# Shaping a minibinder against dephospho-CoA kinase

Our target is dephospho-CoA kinase from Sphingomonadales, the enzyme that completes the synthesis of coenzyme A.

Here is its sequence: MLIAATGFAGAGKTTALRYLATLGVGNYFYAGGIVTRAVARRGLPPGPASERLVRDALRAEGGMAALAVCAEPELRALLTSAPAVLIDAICNAEEADFYREHFGGEIFLLALDAPFAQRAARLAERPLRPMSARELEARDHYETEKLRLDTVIARADFTLSNTAGMDELKLGLRNLAAQHLSR

The site is a loop and the helices on either side of it, and we approach it with a 67-residue minibinder.

Here is the starting design: QDSVRVIPINFTDKEDFEDALDDFQELADDVNSDPDNETFEGVDVEYEEDDEEGKYRIIVYVYLKKN

Here is the predicted structure of the unmutated complex.
């Protein structure tokens, strides 16, 4: 079973999936690892600048599902030794469609949602590479207009609001796991 | 020893190429206009078009800081 997160930056995707992993739902898979290894292979310095460049190059050459295509062999290997994989993350509909088609339709798409003001506050205060509200606004625009992220969010099997703090998020994730992910 | 990395990107669809070219030119502008960029010294973008063969290429030159 694949469980894939989606949502705008600062909505809590990584936090949610890591918490589900602590509950034993599945193993965490960082899809960005495809990008970071590609950065290293090209002799580029680690960091977000190189990652944007390489991600854009991979998608430009291989199409909008390129990261999902690259992830498939590793996901299949992980699924032979684990019942589920928690994918951080899906950014466009083409990735979601690829996973549904190539993994027997057994994908659960989880959307994380939070208002812009809360996402901006979280990203401005994070210890690693804070992001200004202006930068977040530009990123939301890019993800909507170029990646059509809003269409992916609308297709989610479950949407969880991350608006009331960590305890409420964890409660929602425990209920989600019990009701939908206990296979 | 070389502080340049070359990333070629190949396309067979003109619209995909044009969209990608816009994106890489924007990335290069962002890098080149940021005096506090600690990762890249600069980025240059070149391209080649062959409409008759349906082949398009973007060539990204990344200039690295020597440390």
């Amino acid at each position: 079973m694949l469980i894939a997160a989606t949502g705008f930056a600062g909505a809590g995707k990584t936090t949610a999936l890591r918490y589900l992993a602590t509950l034993g739902v599945g193993n965490y898979f960082y899809a960005g690892g495809i990008v970071t290894r590609a950065v290293a292979r090209r002799g580029l310095p680690p960091g977000p600048a190189s990652e944007r460049l390489v991600r854009d190059a991979l998608r430009a050459e291989g199409g909008m599902a390129a990261l999902a295509v690259c992830a498939e062999p590793e996901l299949r290997a992980l699924l032979t030794s684990a019942p589920a994989v928690l994918i951080d993350a899906i950014c466009n509909a083409e990735e979601a469609d690829f996973y549904r088609e190539h993994f027997g339709g057994e994908i659960f798409l989880l959307a994380l949602d939070a208002p812009f003001a809360q996402r901006a506050a979280r990203l401005a205060e994070r210890p690693l590479r804070p992001m200004s509200a202006r930068e977040l606004e530009a990123r939301d625009h890019y993800e909507t207009e170029k990646l059509r992220l809003d269409t992916v969010i609308a297709r989610a099997d479950f949407t969880l609001s991350n608006t009331a703090g960590m305890d409420e998020l964890k409660l929602g994730l425990r209920n989600l796991a019990a009701q939908h992910l206990s296979r | 020893q070389d502080s340049v990395r070359v990333i070629p990107i190949n396309f067979t669809d003109k619209e995909d190429f044009e969209d990608a070219l816009d994106d890489f030119q924007e990335l290069a502008d962002d890098v080149n206009s940021d005096p506090d960029n600690e990762t890249f010294e600069g980025v240059d973008v070149e391209y080649e078009e062959d409409d008759e063969e349906g082949k398009y290429r973007i060539i990204v030159y990344v200039y690295l800081k020597k440390n």

The target's loop presents G43, L44 and P45. The following helix carries nonpolar A49, L53, A57 and A60 among charged R52, D56 and E61. The binder meets them with two strands, a helix and a loop.

Every structure and effect I describe is computed, and none is measured by experiment. Each candidate makes changes to the best binder so far, which I call the parent.

## 1. F24R, D30N and V62Y

On the binder's helix, F24 rests against target L53, D56 and A57, while D30 forms a salt bridge with target R52. V62, on the third strand, touches target L44.

Grafting these changes onto the parent is predicted to loosen its grip drastically. No reliable pose emerges, and we keep the parent. Burying a charge, losing a salt bridge or crowding the target's loop could each be responsible.

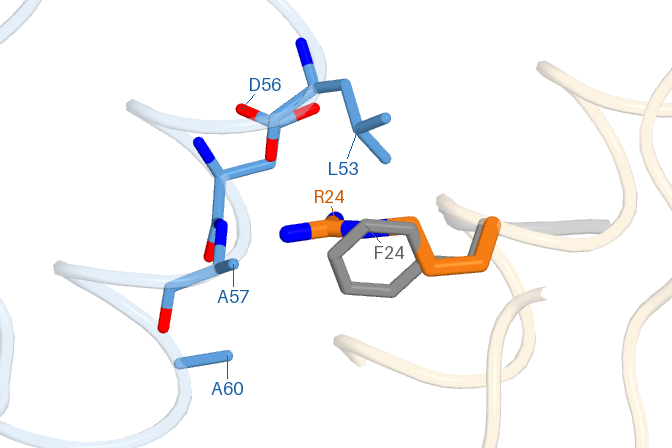
F24R is laid onto the parent's pose near target L53, D56, A57 and A60, with the old side chain gray, the new one orange and target residues blue. In every panel, a dashed line is a polar contact in that particular model; the discussion ignores those that don't recur across predictions.

## 2. I7N

I7, on the binder's first strand, lies against target R42 and L53. Asparagine is similar in size, but polar.

If I had to sum up the prediction for I7N in a word, it'd be worse. N7 finds no lasting contact, and binder R5 slips off target L44, although binder V4 and V6 pick up L44 and L53, respectively. I infer that an amide suits this greasy patch poorly. I7 stays.

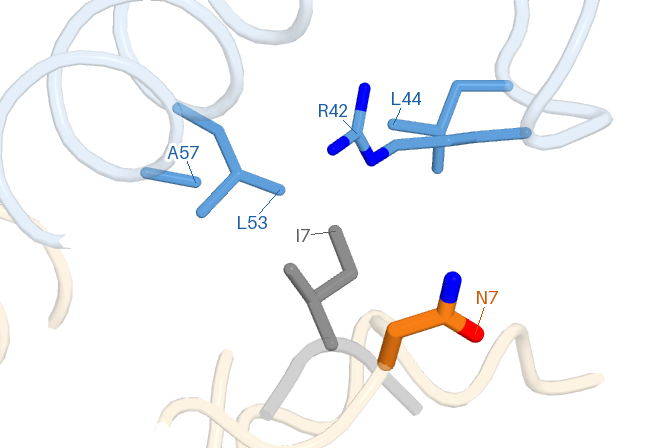
I7N is shown with target R42, L44, L53 and A57.

## 3. V60I

The binder's V60, on the third strand, only grazes target L53. Isoleucine adds one carbon.

The V60I variant is expected to bind more strongly than the parent, and we carry it forward. I60 now settles against L53, and binder F24 also reaches target A60. The extra carbon probably fills a small gap while keeping the branched shape that strands favor.

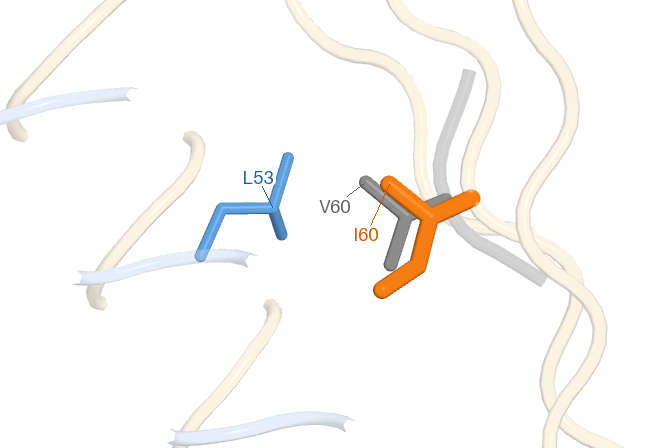
V60I is shown beside target L53.

## 4. I7V, F24L and F40Y

Here we trim binder I7, which touches target R42 and L53, and F24, which spans the target helix from L53 to A60. We also add a hydroxyl to F40, a binder loop residue against target P45, A49, S50 and L53.

In the model, this combination greatly weakens the parent's hold, so we drop it. With no dependable pose, I can't separate lost nonpolar packing from the cost of the hydroxyl.

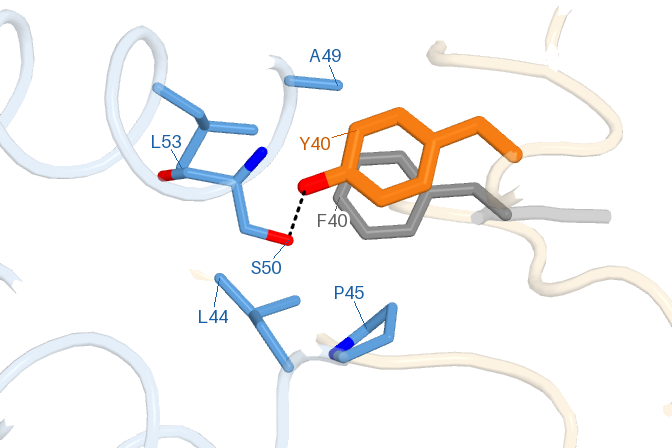
F40Y is shown with target L44, P45, A49, S50 and L53.

## 5. F11M

F11, on the binder's first strand, leans on target A60. Methionine is also nonpolar, but flexible.

My summary of this prediction is far worse. The binder can no longer be placed with confidence, and the parent stands. Such a modest contact hardly explains so large an effect; perhaps the rigid ring also supports the binder's own fold.

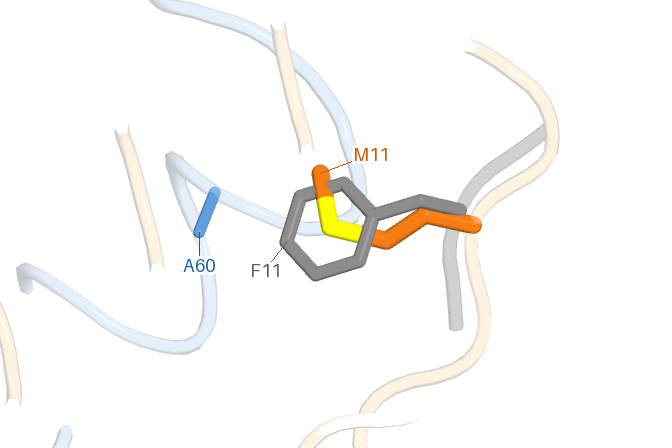
F11M is overlaid on the parent's pose beside target A60.

## 6. F40Y

Now the tyrosine comes alone, replacing the binder's loop phenylalanine against target P45, A49, S50 and L53.

The F40Y variant is predicted to bind far more weakly than the parent. It has no trustworthy pose, and this time the hydroxyl is the only difference. My reading is that it finds too little room, or is buried without a hydrogen-bond partner. We keep F40.

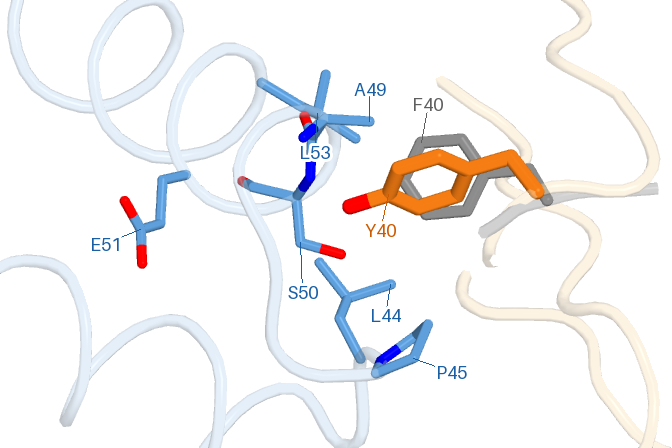
F40Y is overlaid on the parent's pose among target L44, P45, A49, S50, E51 and L53.

## 7. N10W and L27A

In the parent, N10 on the first strand just brushes target E61, while L27 on the helix meets target R52 and L53.

Grafting in this pair leaves the predicted grip about the same, and the parent stays. W10 makes no stable contact, and A27 keeps only R52. Binder I7 and F24 also lose L53, and T39 loses target A49, while D30 gains packing against R52. That gain may compensate, but the contacts don't really explain why the losses cost so little.

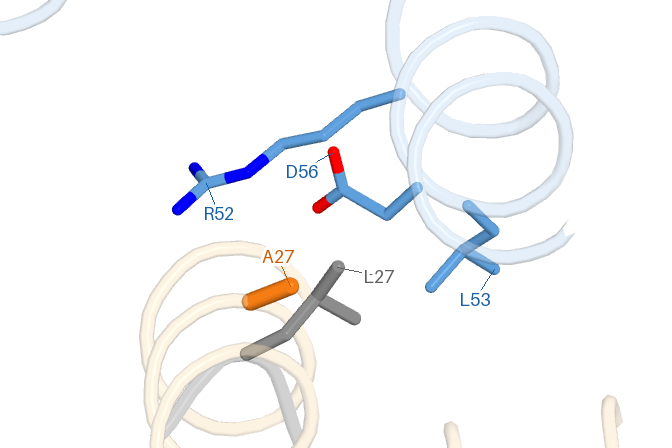
L27A is shown with target R52, L53 and D56.

## 8. P8A and L27F

P8, on the binder's first strand, skims target E61. Binder L27, against target R52 and L53, now becomes aromatic.

In a word, the prediction is better, and both changes enter the parent. A8 still only skims E61, while F27 adds target A49 to R52 and L53. The broader ring may cover the helix more fully, though removing proline could also relax the strand. Neither change can take the credit alone.

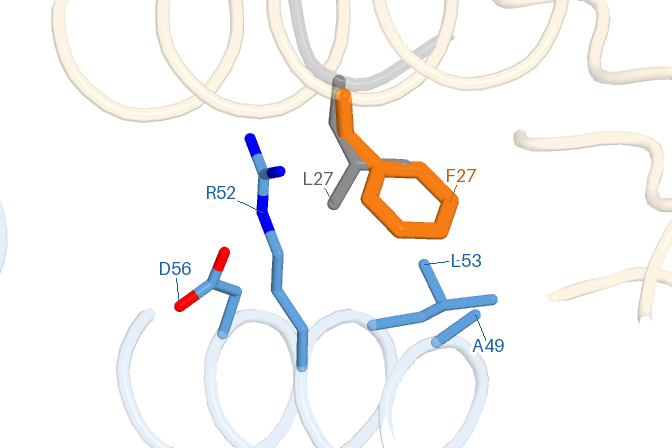
L27F is shown with target A49, R52, L53 and D56.

## 9. A8Y and I60T

Both positions lie on binder strands, A8 at the fringe of target E61 and I60 against target L53.

This variant is expected to bind more weakly than the parent, so we leave it behind. Y8 still hardly reaches E61, and T60 loses steady contact. Binder F24 also lets go of target A60, and V62 of target L44. I suspect the smaller, polar threonine, given what V60I shows, but the tyrosine may contribute.

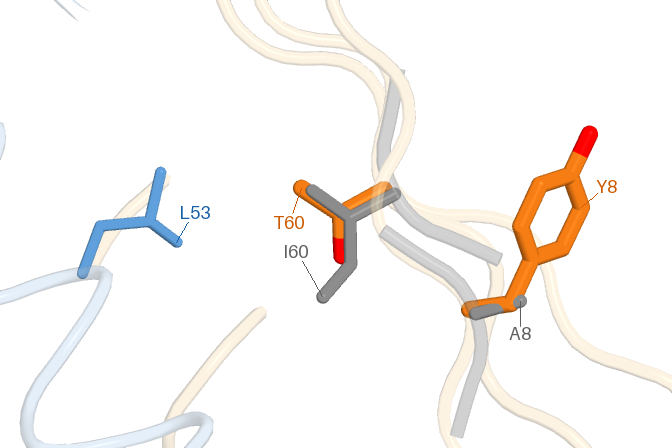
The I60T and A8Y candidate is shown with target L53.

## 10. S3N

S3 sits in a loop near the binder's amino terminus, with no persistent target contact.

Adding S3N to the parent leaves its computed grip essentially unchanged, and we don't adopt it. N3 doesn't engage the target either, so swapping small polar residues here probably matters little.

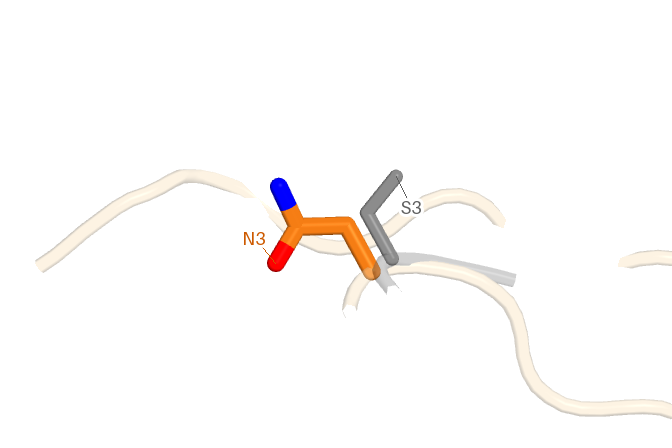
S3N is shown with no target residue close enough to draw.

## 11. D30I, F40A and L64M

On the binder, helix residue D30 pairs with target R52, loop residue F40 covers target P45, A49 and S50, and third-strand L64 also touches P45.

I'd sum up this prediction as much worse. No convincing pose comes back, and the parent remains. Losing both the charge pair and the ring could loosen the interface, but I can't disentangle those changes from L64M.

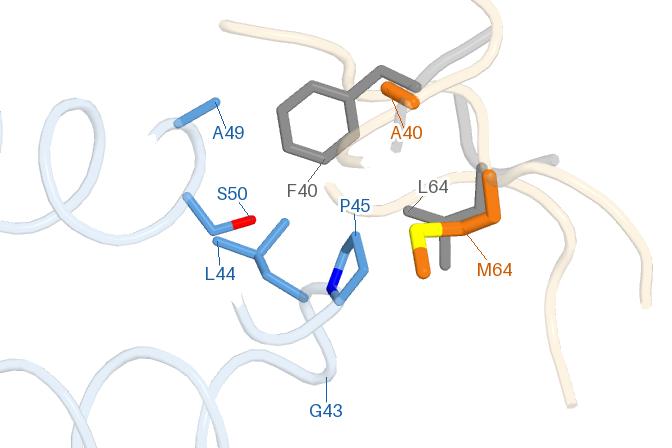
L64M and F40A are shown with target G43, L44, P45, A49 and S50.

## 12. F27L, I60F and V62S

F27 on the binder's helix covers target A49, R52 and L53. On the third strand, I60 meets target L53 and V62 meets target L44.

This variant is predicted to show much weaker binding than the parent, and we discard it. Its pose is too uncertain to read. A ring at 60 might overfill the space, serine might uncover L44, and leucine might give up A49.

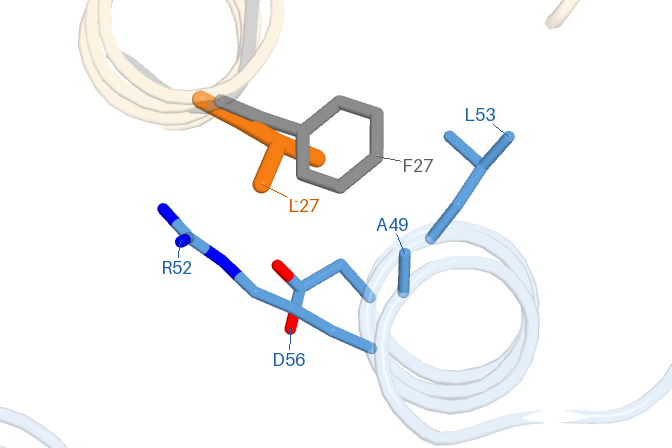
F27L is laid onto the parent's pose near target A49, R52, L53 and D56.

## 13. N10E, T39H and F40I

Binder N10, on the first strand, now has no steady partner. In the binder's loop, T39 and F40 both touch target P45 and A49, and F40 also reaches S50.

Grafting on these changes leaves the modelled grip roughly where it is, so we retain the parent. E10 stays unengaged, while H39 and I40 touch only P45. Position 40 apparently can do without a ring, at least in this company, perhaps because isoleucine still offers proline a nonpolar surface.

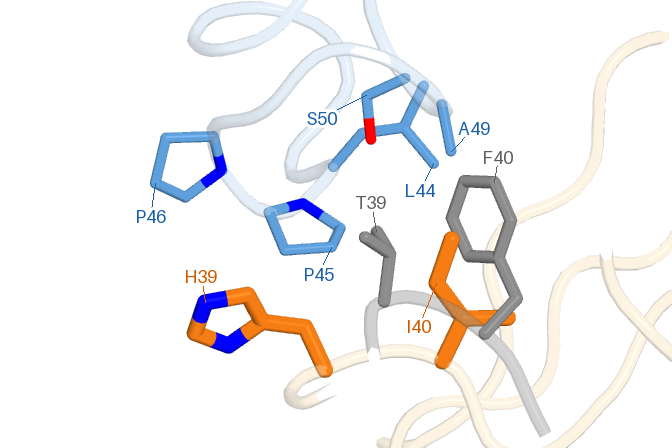
F40I and T39H are shown with target L44, P45, P46, A49 and S50.

## 14. S3N, N37E and T39Y

These are all binder loop positions. S3 and N37 make no lasting target contact, while T39 rests on target P45 and A49.

My word for this prediction is better, and we keep all three changes. N3 remains free of the target, E37 grazes A49, and Y39 lies against P45 but gives up A49. Aromatic rings often stack well on proline, which could explain the gain. S3N alone is predicted to be neutral, but N37E and T39Y aren't separated.

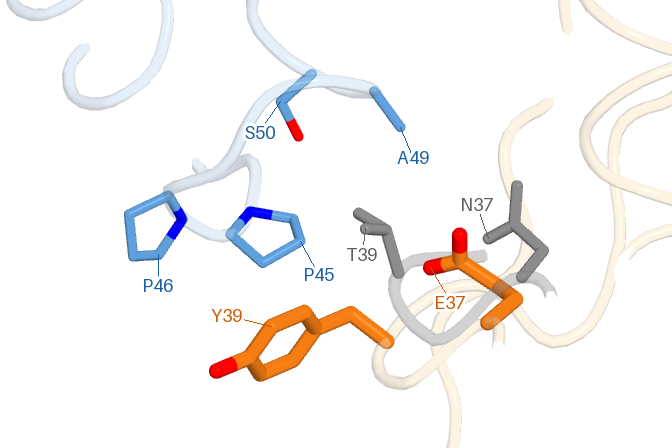
T39Y and N37E are shown with target P45, P46, A49 and S50.

## 15. R5L and F27V

R5, on the binder's first strand, touches target G43 and L44 and hydrogen-bonds to the G43 backbone. Helix residue F27 covers target A49, R52 and L53.

This variant is expected to bind less well than the parent, which we keep. L5 preserves the packing but loses the hydrogen bond, and V27 misses A49. Binder I7 loses target R42 and L53, and F24 loses target A60, although F40 gains L53. Either the missing bond or the smaller helix residue could shift how the binder sits.

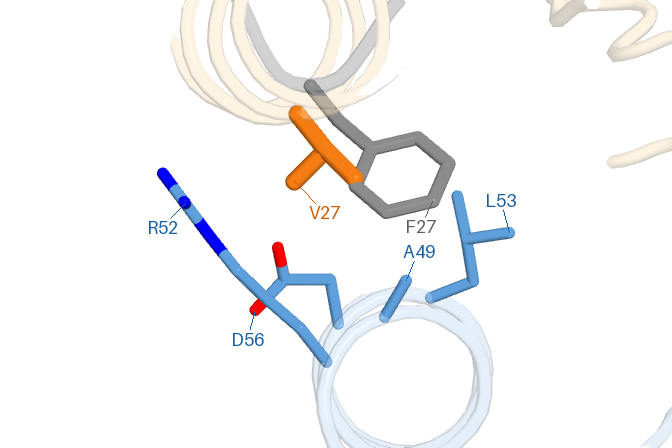
F27V is shown with target A49, R52, L53 and D56.

## What this target wants

The best design overall is candidate 14, carrying S3N, P8A, L27F, N37E, T39Y and V60I. It is predicted to bind far better than the start, with a confidently modelled interface.

Here is its sequence: QDNVRVIAINFTDKEDFEDALDDFQEFADDVNSDPDEEYFEGVDVEYEEDDEEGKYRIIIYVYLKKN

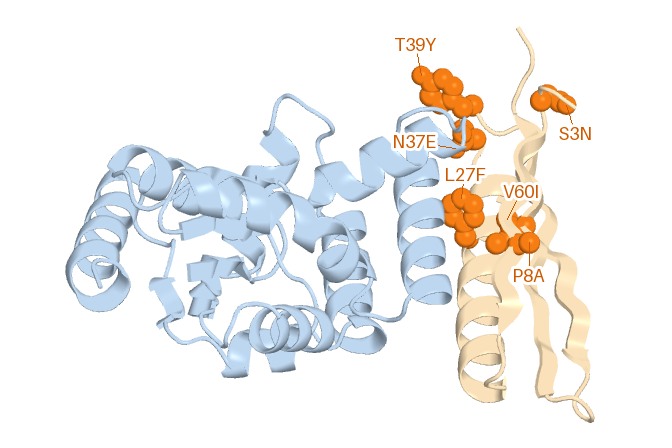
The whole complex shows the target in pale blue and the binder in pale orange, with side chains that differ from the start as orange spheres.

The predictions favor close nonpolar cover around target L53, supplied by binder I7, F24, F27 and I60. Single changes support isoleucine at both 7 and 60. Binder I9 and F11 extend that cover to target A60, and phenylalanine is much preferred to methionine at 11.

At the target's loop, they favor binder V62 against L44, with Y39, L64 and a sizeable nonpolar residue at 40 around P45. Polar links complete the modelled interface: binder R5 bonds to the target's G43 backbone, while binder D30 and D23 form salt bridges with target R52 and K146, respectively.

The clearest things to avoid are asparagine at 7, methionine at 11 and tyrosine at 40. Combined changes also caution, less directly, against polar residues at 24, 60 and 62, and against a ring at 60. The predictions favor nonpolar side chains sized to fit this surface, where a single added carbon or hydroxyl can matter.